The target is a ketosteroid isomerase-like protein from Mucilaginibacter.

Target sequence: MTNKEIIAQVIEAFDNSDGATITSHMTDDVEWHMLGDQVYSGIETVKKFFNDNQDMKVTSSLKNHIIADGDTIVVNGEITCTISNGDLCNMYYCDIYELENFRIKKLTSYIVDKKG

Starting nanobody, numbered sequentially like the target: QVQLQESGGGLVQAGGSLRLSCAASGTTFRIYEMGWYRQAPGKEREFVATIRSNGRIKYADSVKGRFTISRDNAKNTVYLQMNSLKPEDTAVYYCAVERISRFIFQYWGQGTQVTVSS

In silico complex, binder last:
Amino acid sequence: MTNKEIIAQVIEAFDNSDGATITSHMTDDVEWHMLGDQVYSGIETVKKFFNDNQDMKVTSSLKNHIIADGDTIVVNGEITCTISNGDLCNMYYCDIYELENFRIKKLTSYIVDKKG
Amino acid sequence: QVQLQESGGGLVQAGGSLRLSCAASGTTFRIYEMGWYRQAPGKEREFVATIRSNGRIKYADSVKGRFTISRDNAKNTVYLQMNSLKPEDTAVYYCAVERISRFIFQYWGQGTQVTVSS
């Protein structure tokens, strides 16, 4: 299974809010850099993040590109979520995955709110 | 972890006014949207008013013209000025915030009771 195939499974798990599958592909010392927010360091911290945020609701997802170069995979796309007041929130994302031994060692996430 | 604390609820006669406030603490992360929701006994929680970080405001039709939402970004605090209160406005009022991260996440306060007597 290639790094690109592994990340394809991970991005599908993101769309399904499947934190267990996402974290199964991470190293114990993983770092998740959510730029403009915070850094989550270590697998237990990332697991806690997903456990604390189980109510996320993605209503649509579009994957524009998946670009692989060795142990670095770049995915960009668009997601739509329904927020509590009934409005849609539309975002662009770019995720950079850096793998070690077929597991995610670092994930860097860029998010941009679409004007709405 | 984000903590939200509502205040300003209470008992008021119909036609009266109350001002709710809600302070968000426990983080410096960017708050996308702050708002107010309410739940009357035996009913589902309903949207009341929201205000985005860019200033965009939305009101439920039932409160439009009577309620005013505002926020103080320096204090991470949202306010709801409730005028011309009606018995139908009786509910537990909840503060909520939505954070921008890799996803949008929502955090809820404990609620404050507003009771409007006839």

All structures and outcomes here come from computation, and no binding has been measured.

The first round, p.Arg102Tyr, is predicted to impair binding. The nanobody's Arg102, in CDR3, lies against target Trp32 and Tyr93 and forms a salt bridge with Asp95. Tyrosine cannot supply that charge, a plausible cause, although the variant is not modelled reliably enough to tell. The starting design remains the current lead.

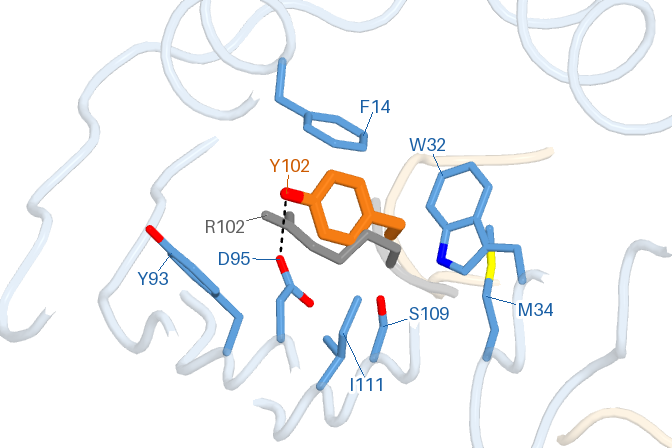
Close-up of p.Arg102Tyr near target Trp32, Tyr93 and Asp95, with the old side chain gray, the new one orange and target residues blue. The close-ups each come from a single predicted structure, whose polar contacts are dashed; the description keeps to bonds found in a majority of the models.

With p.Arg56Tyr + p.Arg99Gln, the nanobody is expected to be a weaker binder. Arg56 in CDR2 hydrogen-bonds to the target's Gly116 backbone, while Arg99 in CDR3 engages target Asp37 and Tyr40. The variant's placement is uncertain, but glutamine cannot reproduce the salt bridge to Asp37. Neither substitution is kept.

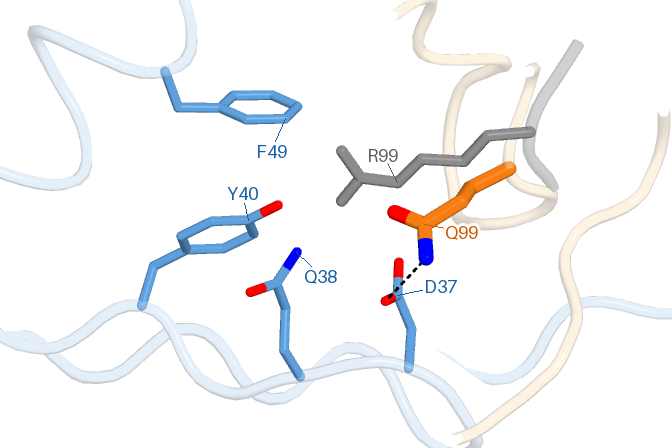
p.Arg99Gln near target Asp37 and Tyr40.

The pair p.Arg56Ile + p.Ser101Glu also gives a poorer predicted binder and is dropped. Isoleucine has no side-chain donor for target Gly116, and glutamate puts a negative charge where CDR3's Ser101 hydrogen-bonds to target Asp37. Either could be responsible, as no dependable binding geometry emerges.

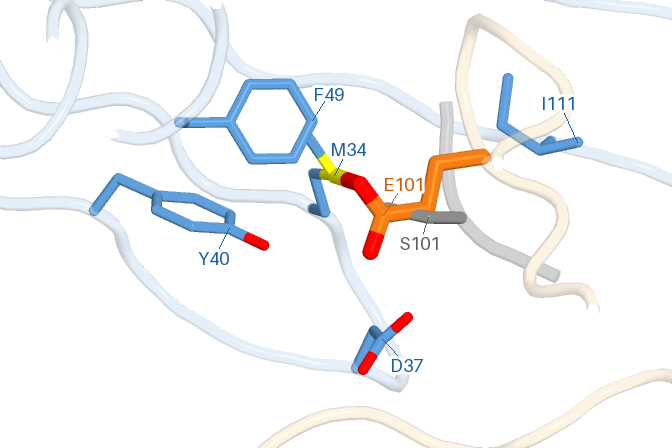
p.Ser101Glu near target Asp37 and Tyr40.

Next, p.Phe29Val + p.Glu98Thr is predicted to improve binding and becomes the current lead. In CDR1, Val29 rests against target Asp37, which phenylalanine only grazed, and nearby Thr27 gains a hydrogen bond to target Gln38. A closer fit of this loop may outweigh the costs: CDR3's Thr98 gives up glutamate's hydrogen bonds to target Ser84, Arg99 loses target Tyr40, and the nanobody's Glu33 nears the like-charged target Asp87. The substitutions' separate contributions are unknown.

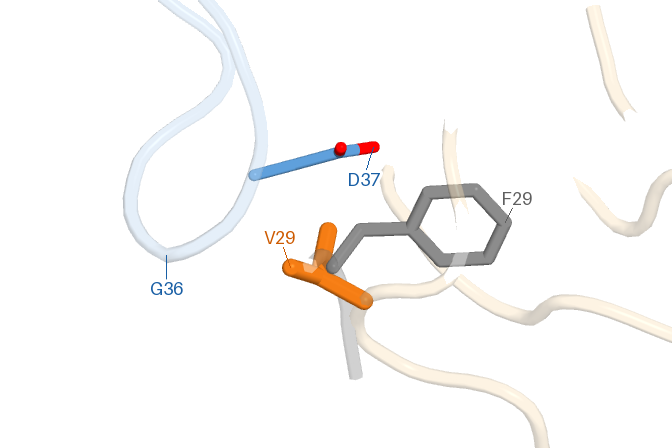
p.Phe29Val beside target Gly36 and Asp37.

In CDR3, p.Arg102Trp + p.Ile104Leu is predicted to impair binding severely and is discarded. Ile104 sits against target Cys81, Cys89 and Met91, and Arg102 pairs with target Asp95. The new arrangement is unresolved, but tryptophan, like tyrosine earlier, would forfeit that salt bridge. Leucine's different branching may also contribute.

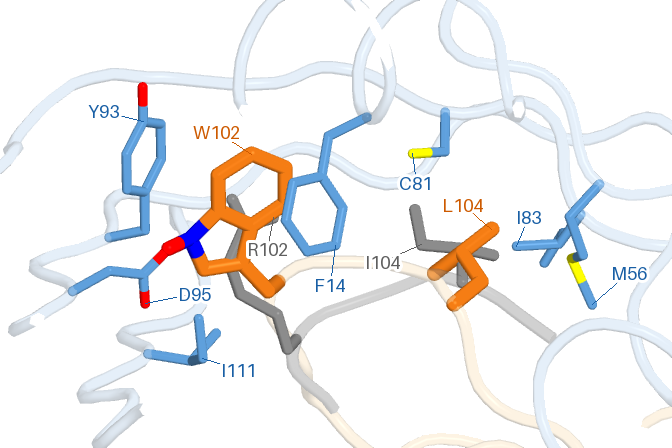
p.Arg102Trp + p.Ile104Leu with target Cys81, Tyr93 and Asp95.

The round with p.Arg99Pro + p.Gln106Arg yields a much poorer predicted binder, also set aside. Proline removes the charge facing target Asp37 and constrains the CDR3 backbone, while arginine may disturb Gln106's hydrogen bond to target Ser84. Both are inferences, since the variant finds no trustworthy position on the target.

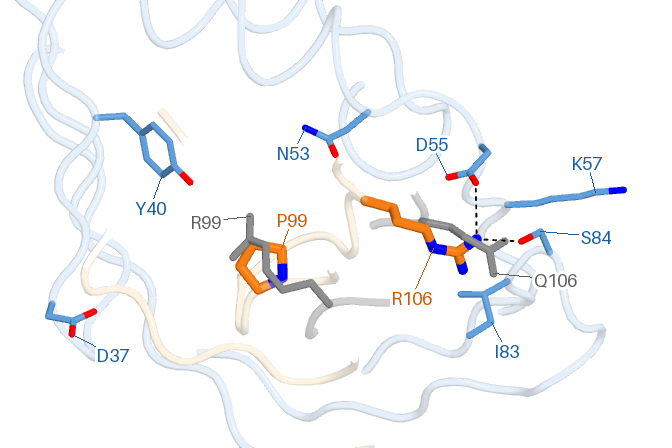
p.Arg99Pro + p.Gln106Arg with target Asp37, Lys57 and Ser84.

On its own, p.Gln106Glu is expected to make a stronger binder and is carried forward. Glutamate keeps the hydrogen bond to the side chain of target Ser84 and adds one to its backbone. A carboxylate accepts hydrogen bonds through both oxygens, which probably suits this site better than an amide does.

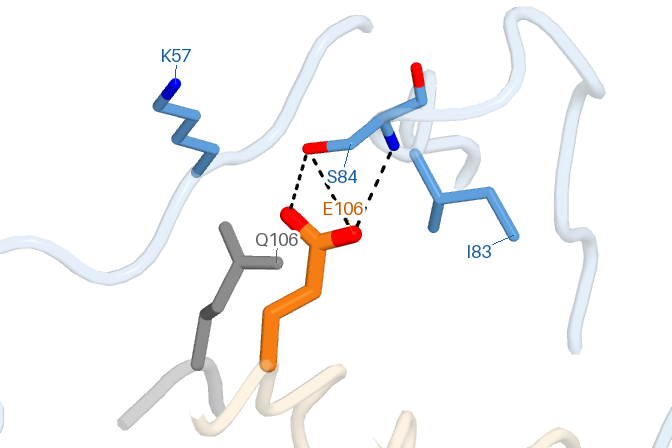
p.Gln106Glu beside target Ile83 and Ser84.

The substitution p.Tyr107Arg leaves predicted binding essentially unchanged. Tyr107, at the end of CDR3, has no consistent partner, whereas arginine hydrogen-bonds to target Asn53 and forms a salt bridge with Asp55. Such polar contacts may only repay the cost of displacing water. The current lead stays.

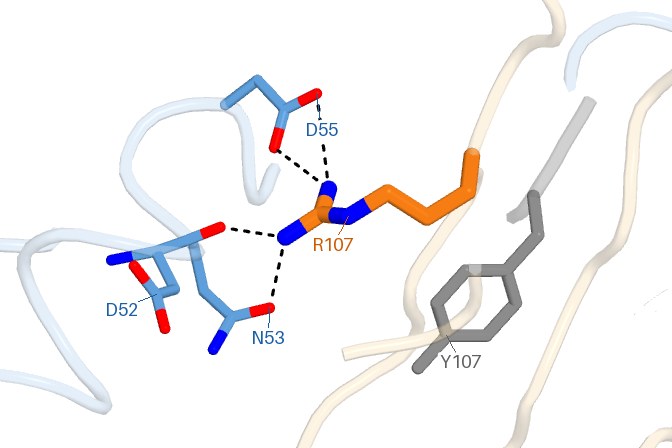
p.Tyr107Arg near target Asn53 and Asp55.

The combination p.Thr28Ile + p.Tyr107Arg is a better predicted binder and becomes the current lead. Arg107 again reaches target Asn53, now without the salt bridge. Because arginine alone made no difference, the gain points to Ile28 in CDR1, by itself or in combination. Neither threonine nor isoleucine makes lasting contact with the target, so the contacts leave the gain unexplained.

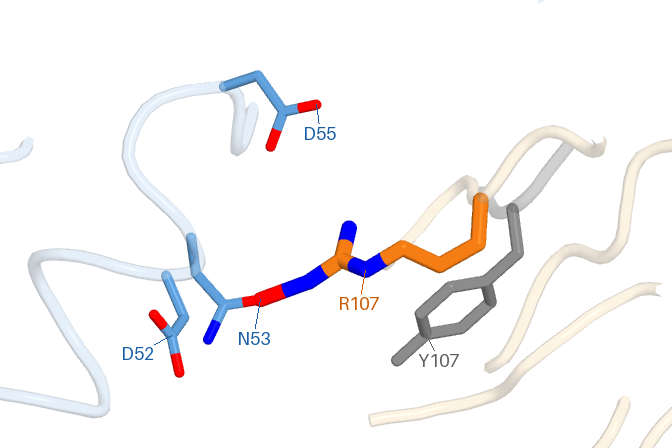
p.Tyr107Arg with target Asp52, Asn53 and Asp55.

Introducing p.Phe103Val + p.Ile104Leu is predicted to impair binding, and the pair is not retained. CDR3's Phe103 fills a hydrophobic pocket lined by target Phe14, Trp32, Met34, Phe49 and Met56; valine reaches only Phe49 and Met56. Leu104 adds contact with target Ile83 and Met91, apparently too little to compensate. The nanobody's Arg30 also loses its salt bridge to target Asp113.

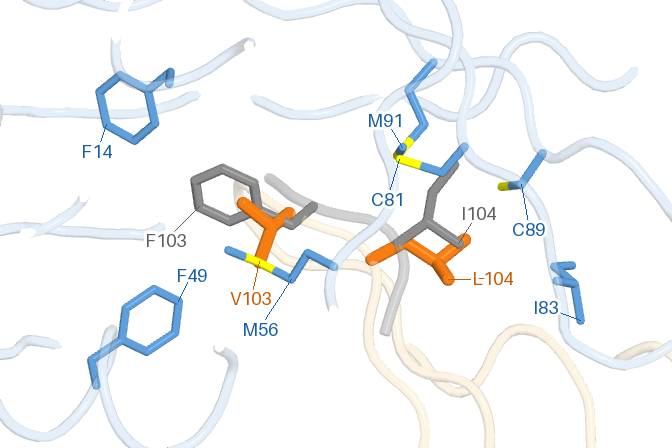
p.Phe103Val + p.Ile104Leu among target Phe14, Phe49, Met56 and Cys89.

A much weaker binder is expected from p.Ser101Pro + p.Ile104Leu, so the current lead stands. Proline still touches target Asp37 but cannot donate serine's hydrogen bond. Leu104 gains target Ile83, while the Arg30 salt bridge disappears again and the nanobody's Ile100 leaves target Cys89. Every variant containing Leu104 has fared worse, although none isolates it.

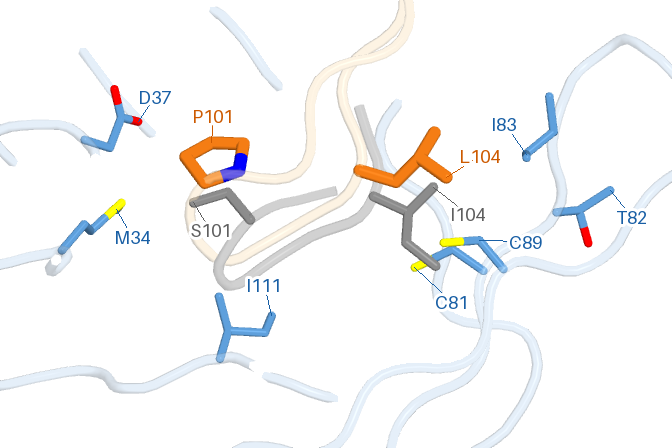
p.Ser101Pro + p.Ile104Leu with target Asp37, Cys81 and Ile83.

The substitutions p.Val29His + p.Lys58Tyr are predicted to impair binding sharply and are dropped. His29 adds hydrogen bonds to target Asp37. In CDR2, however, Tyr58 loses lysine's salt bridge to target Asp87 and its bond to the Asn85 backbone, and the nanobody's Thr50 stops hydrogen-bonding to Asn85. The collapse of this polar network is the likelier cause.

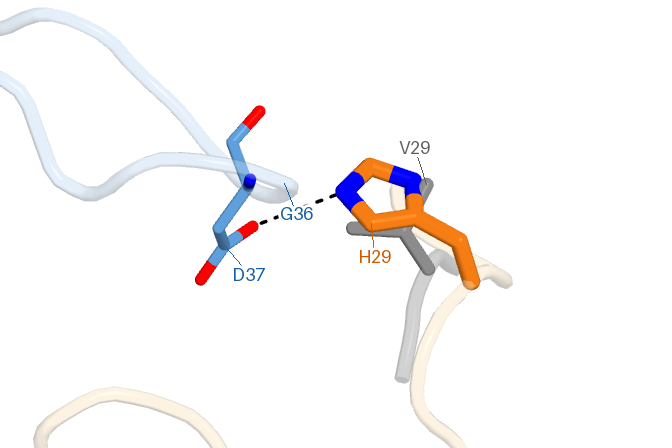
p.Val29His beside target Gly36 and Asp37.

With p.Arg30Tyr + p.Arg56Glu, the design is a far poorer predicted binder and is not adopted. CDR1's Arg30 lies along target Ile111 and pairs with Asp113, and tyrosine keeps neither contact. Glu56 trades the bond to target Gly116 for a salt bridge with Lys115, which seems insufficient to offset the losses.

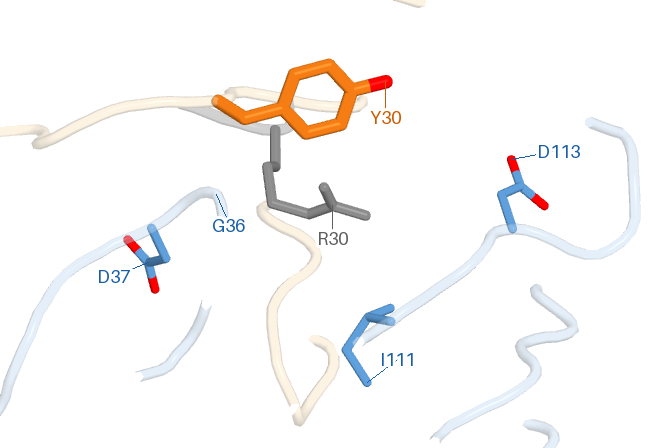
p.Arg30Tyr near target Ile111 and Asp113.

The pair p.Tyr32His + p.Ile104Pro is expected to be a much weaker binder and is likewise discarded. The nanobody's Tyr32, in CDR1, and Ile104 both cover target Cys89. Histidine is smaller and more polar than tyrosine, and proline could distort CDR3, but the modelled complex is too uncertain to confirm either effect.

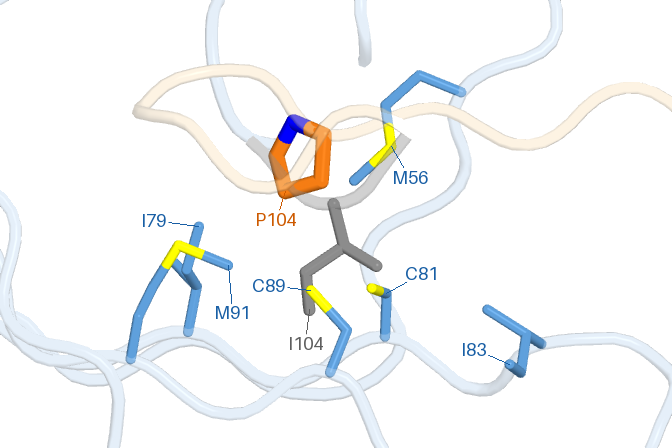
p.Ile104Pro among target Cys81, Cys89 and Met91.

The single substitution p.Glu106Tyr is predicted to impair binding greatly, and glutamate stays. Tyrosine lies against target Lys57, abandoning Ile83 and the hydrogen bonds to Ser84. The nanobody's Tyr32, Tyr37 and Trp108 lose packing too, suggesting that Glu106 helps seat a wider part of the interface.

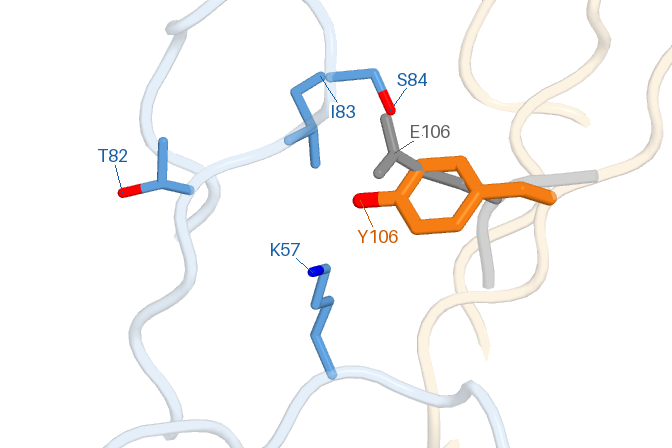
p.Glu106Tyr near target Lys57, Ile83 and Ser84.

Alone, p.Tyr32Gln gives a poorer predicted binder and is not kept. Glutamine leaves target Cys89 and only brushes Asp113. The aromatic ring probably offers a broad nonpolar surface that a flexible amide cannot replace.

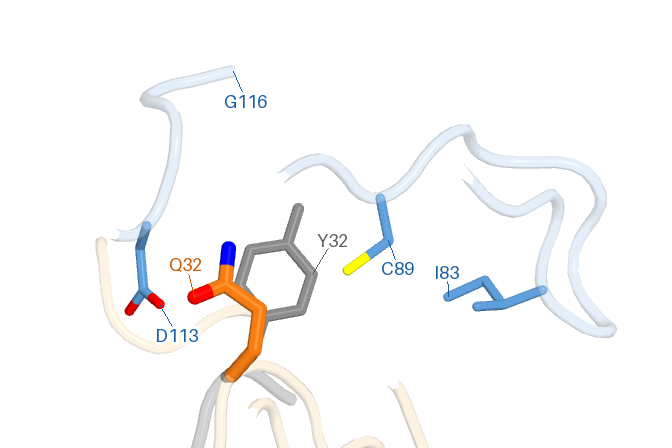
p.Tyr32Gln near target Cys89 and Asp113.

Under p.Thr98Val + p.Arg107Tyr, predicted binding holds about level, and the current lead is retained. Valine, similar in shape to threonine, keeps the contact with target Ile83, while Tyr107 loses the hydrogen bond to target Asn53. Elsewhere, the nanobody's Ile104 backbone and Glu106 engage target Lys57, and Phe103 loses target Met34. These gains and losses may cancel.

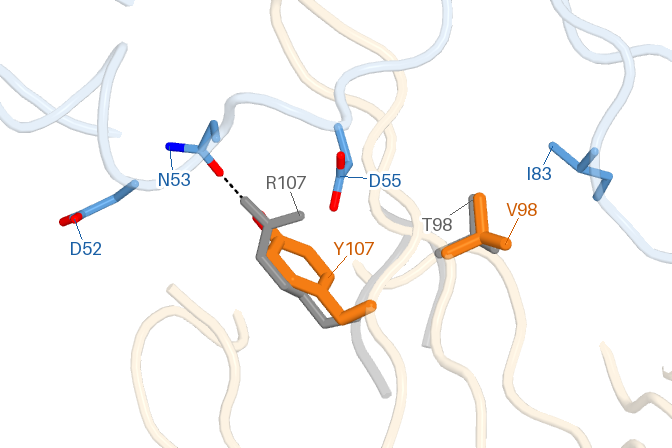
p.Thr98Val + p.Arg107Tyr with target Asn53, Asp55 and Ile83.

The best design overall carries p.Thr28Ile + p.Phe29Val + p.Glu98Thr + p.Gln106Glu + p.Tyr107Arg. It is expected to be a far stronger binder than the starting nanobody, and its interface is modelled with confidence.

Final sequence: QVQLQESGGGLVQAGGSLRLSCAASGTIVRIYEMGWYRQAPGKEREFVATIRSNGRIKYADSVKGRFTISRDNAKNTVYLQMNSLKPEDTAVYYCAVTRISRFIFERWGQGTQVTVSS

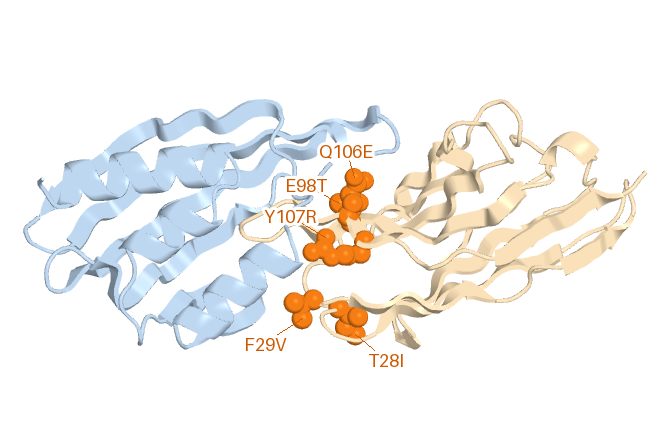
The final complex, with the target pale blue, the nanobody pale orange and side chains that differ from the start as orange spheres.

For this target, the predictions favor a hydrophobic core surrounded by well-matched polar groups. In the core, the nanobody's Phe103 fills the pocket around target Phe14, Trp32 and Met34, Phe105 lies against target Phe49 and Met56, and Ile100, Ile104 and Tyr32 cover target Cys89.

The target's aspartates call for positive partners on the nanobody: Arg102 for Asp95, Arg99 for Asp37, Arg30 for Asp113, and Arg52 and Lys58 for Asp87. Target Asp37 also takes a small hydrogen-bond donor from nanobody position 101, and target Ser84 is best served by glutamate at 106. The favored designs have compact, branched side chains at nanobody positions 28, 29 and 98, while 107 tolerates arginine or tyrosine.

The predictions argue against aromatic replacements for the salt-bridging residues or Glu106, prolines within CDR3, and smaller side chains at 32 or 103. Variants that replace Arg56 or Ile104 also fare worse, though these substitutions, like several others, appear only in pairs and their individual effects remain uncertain.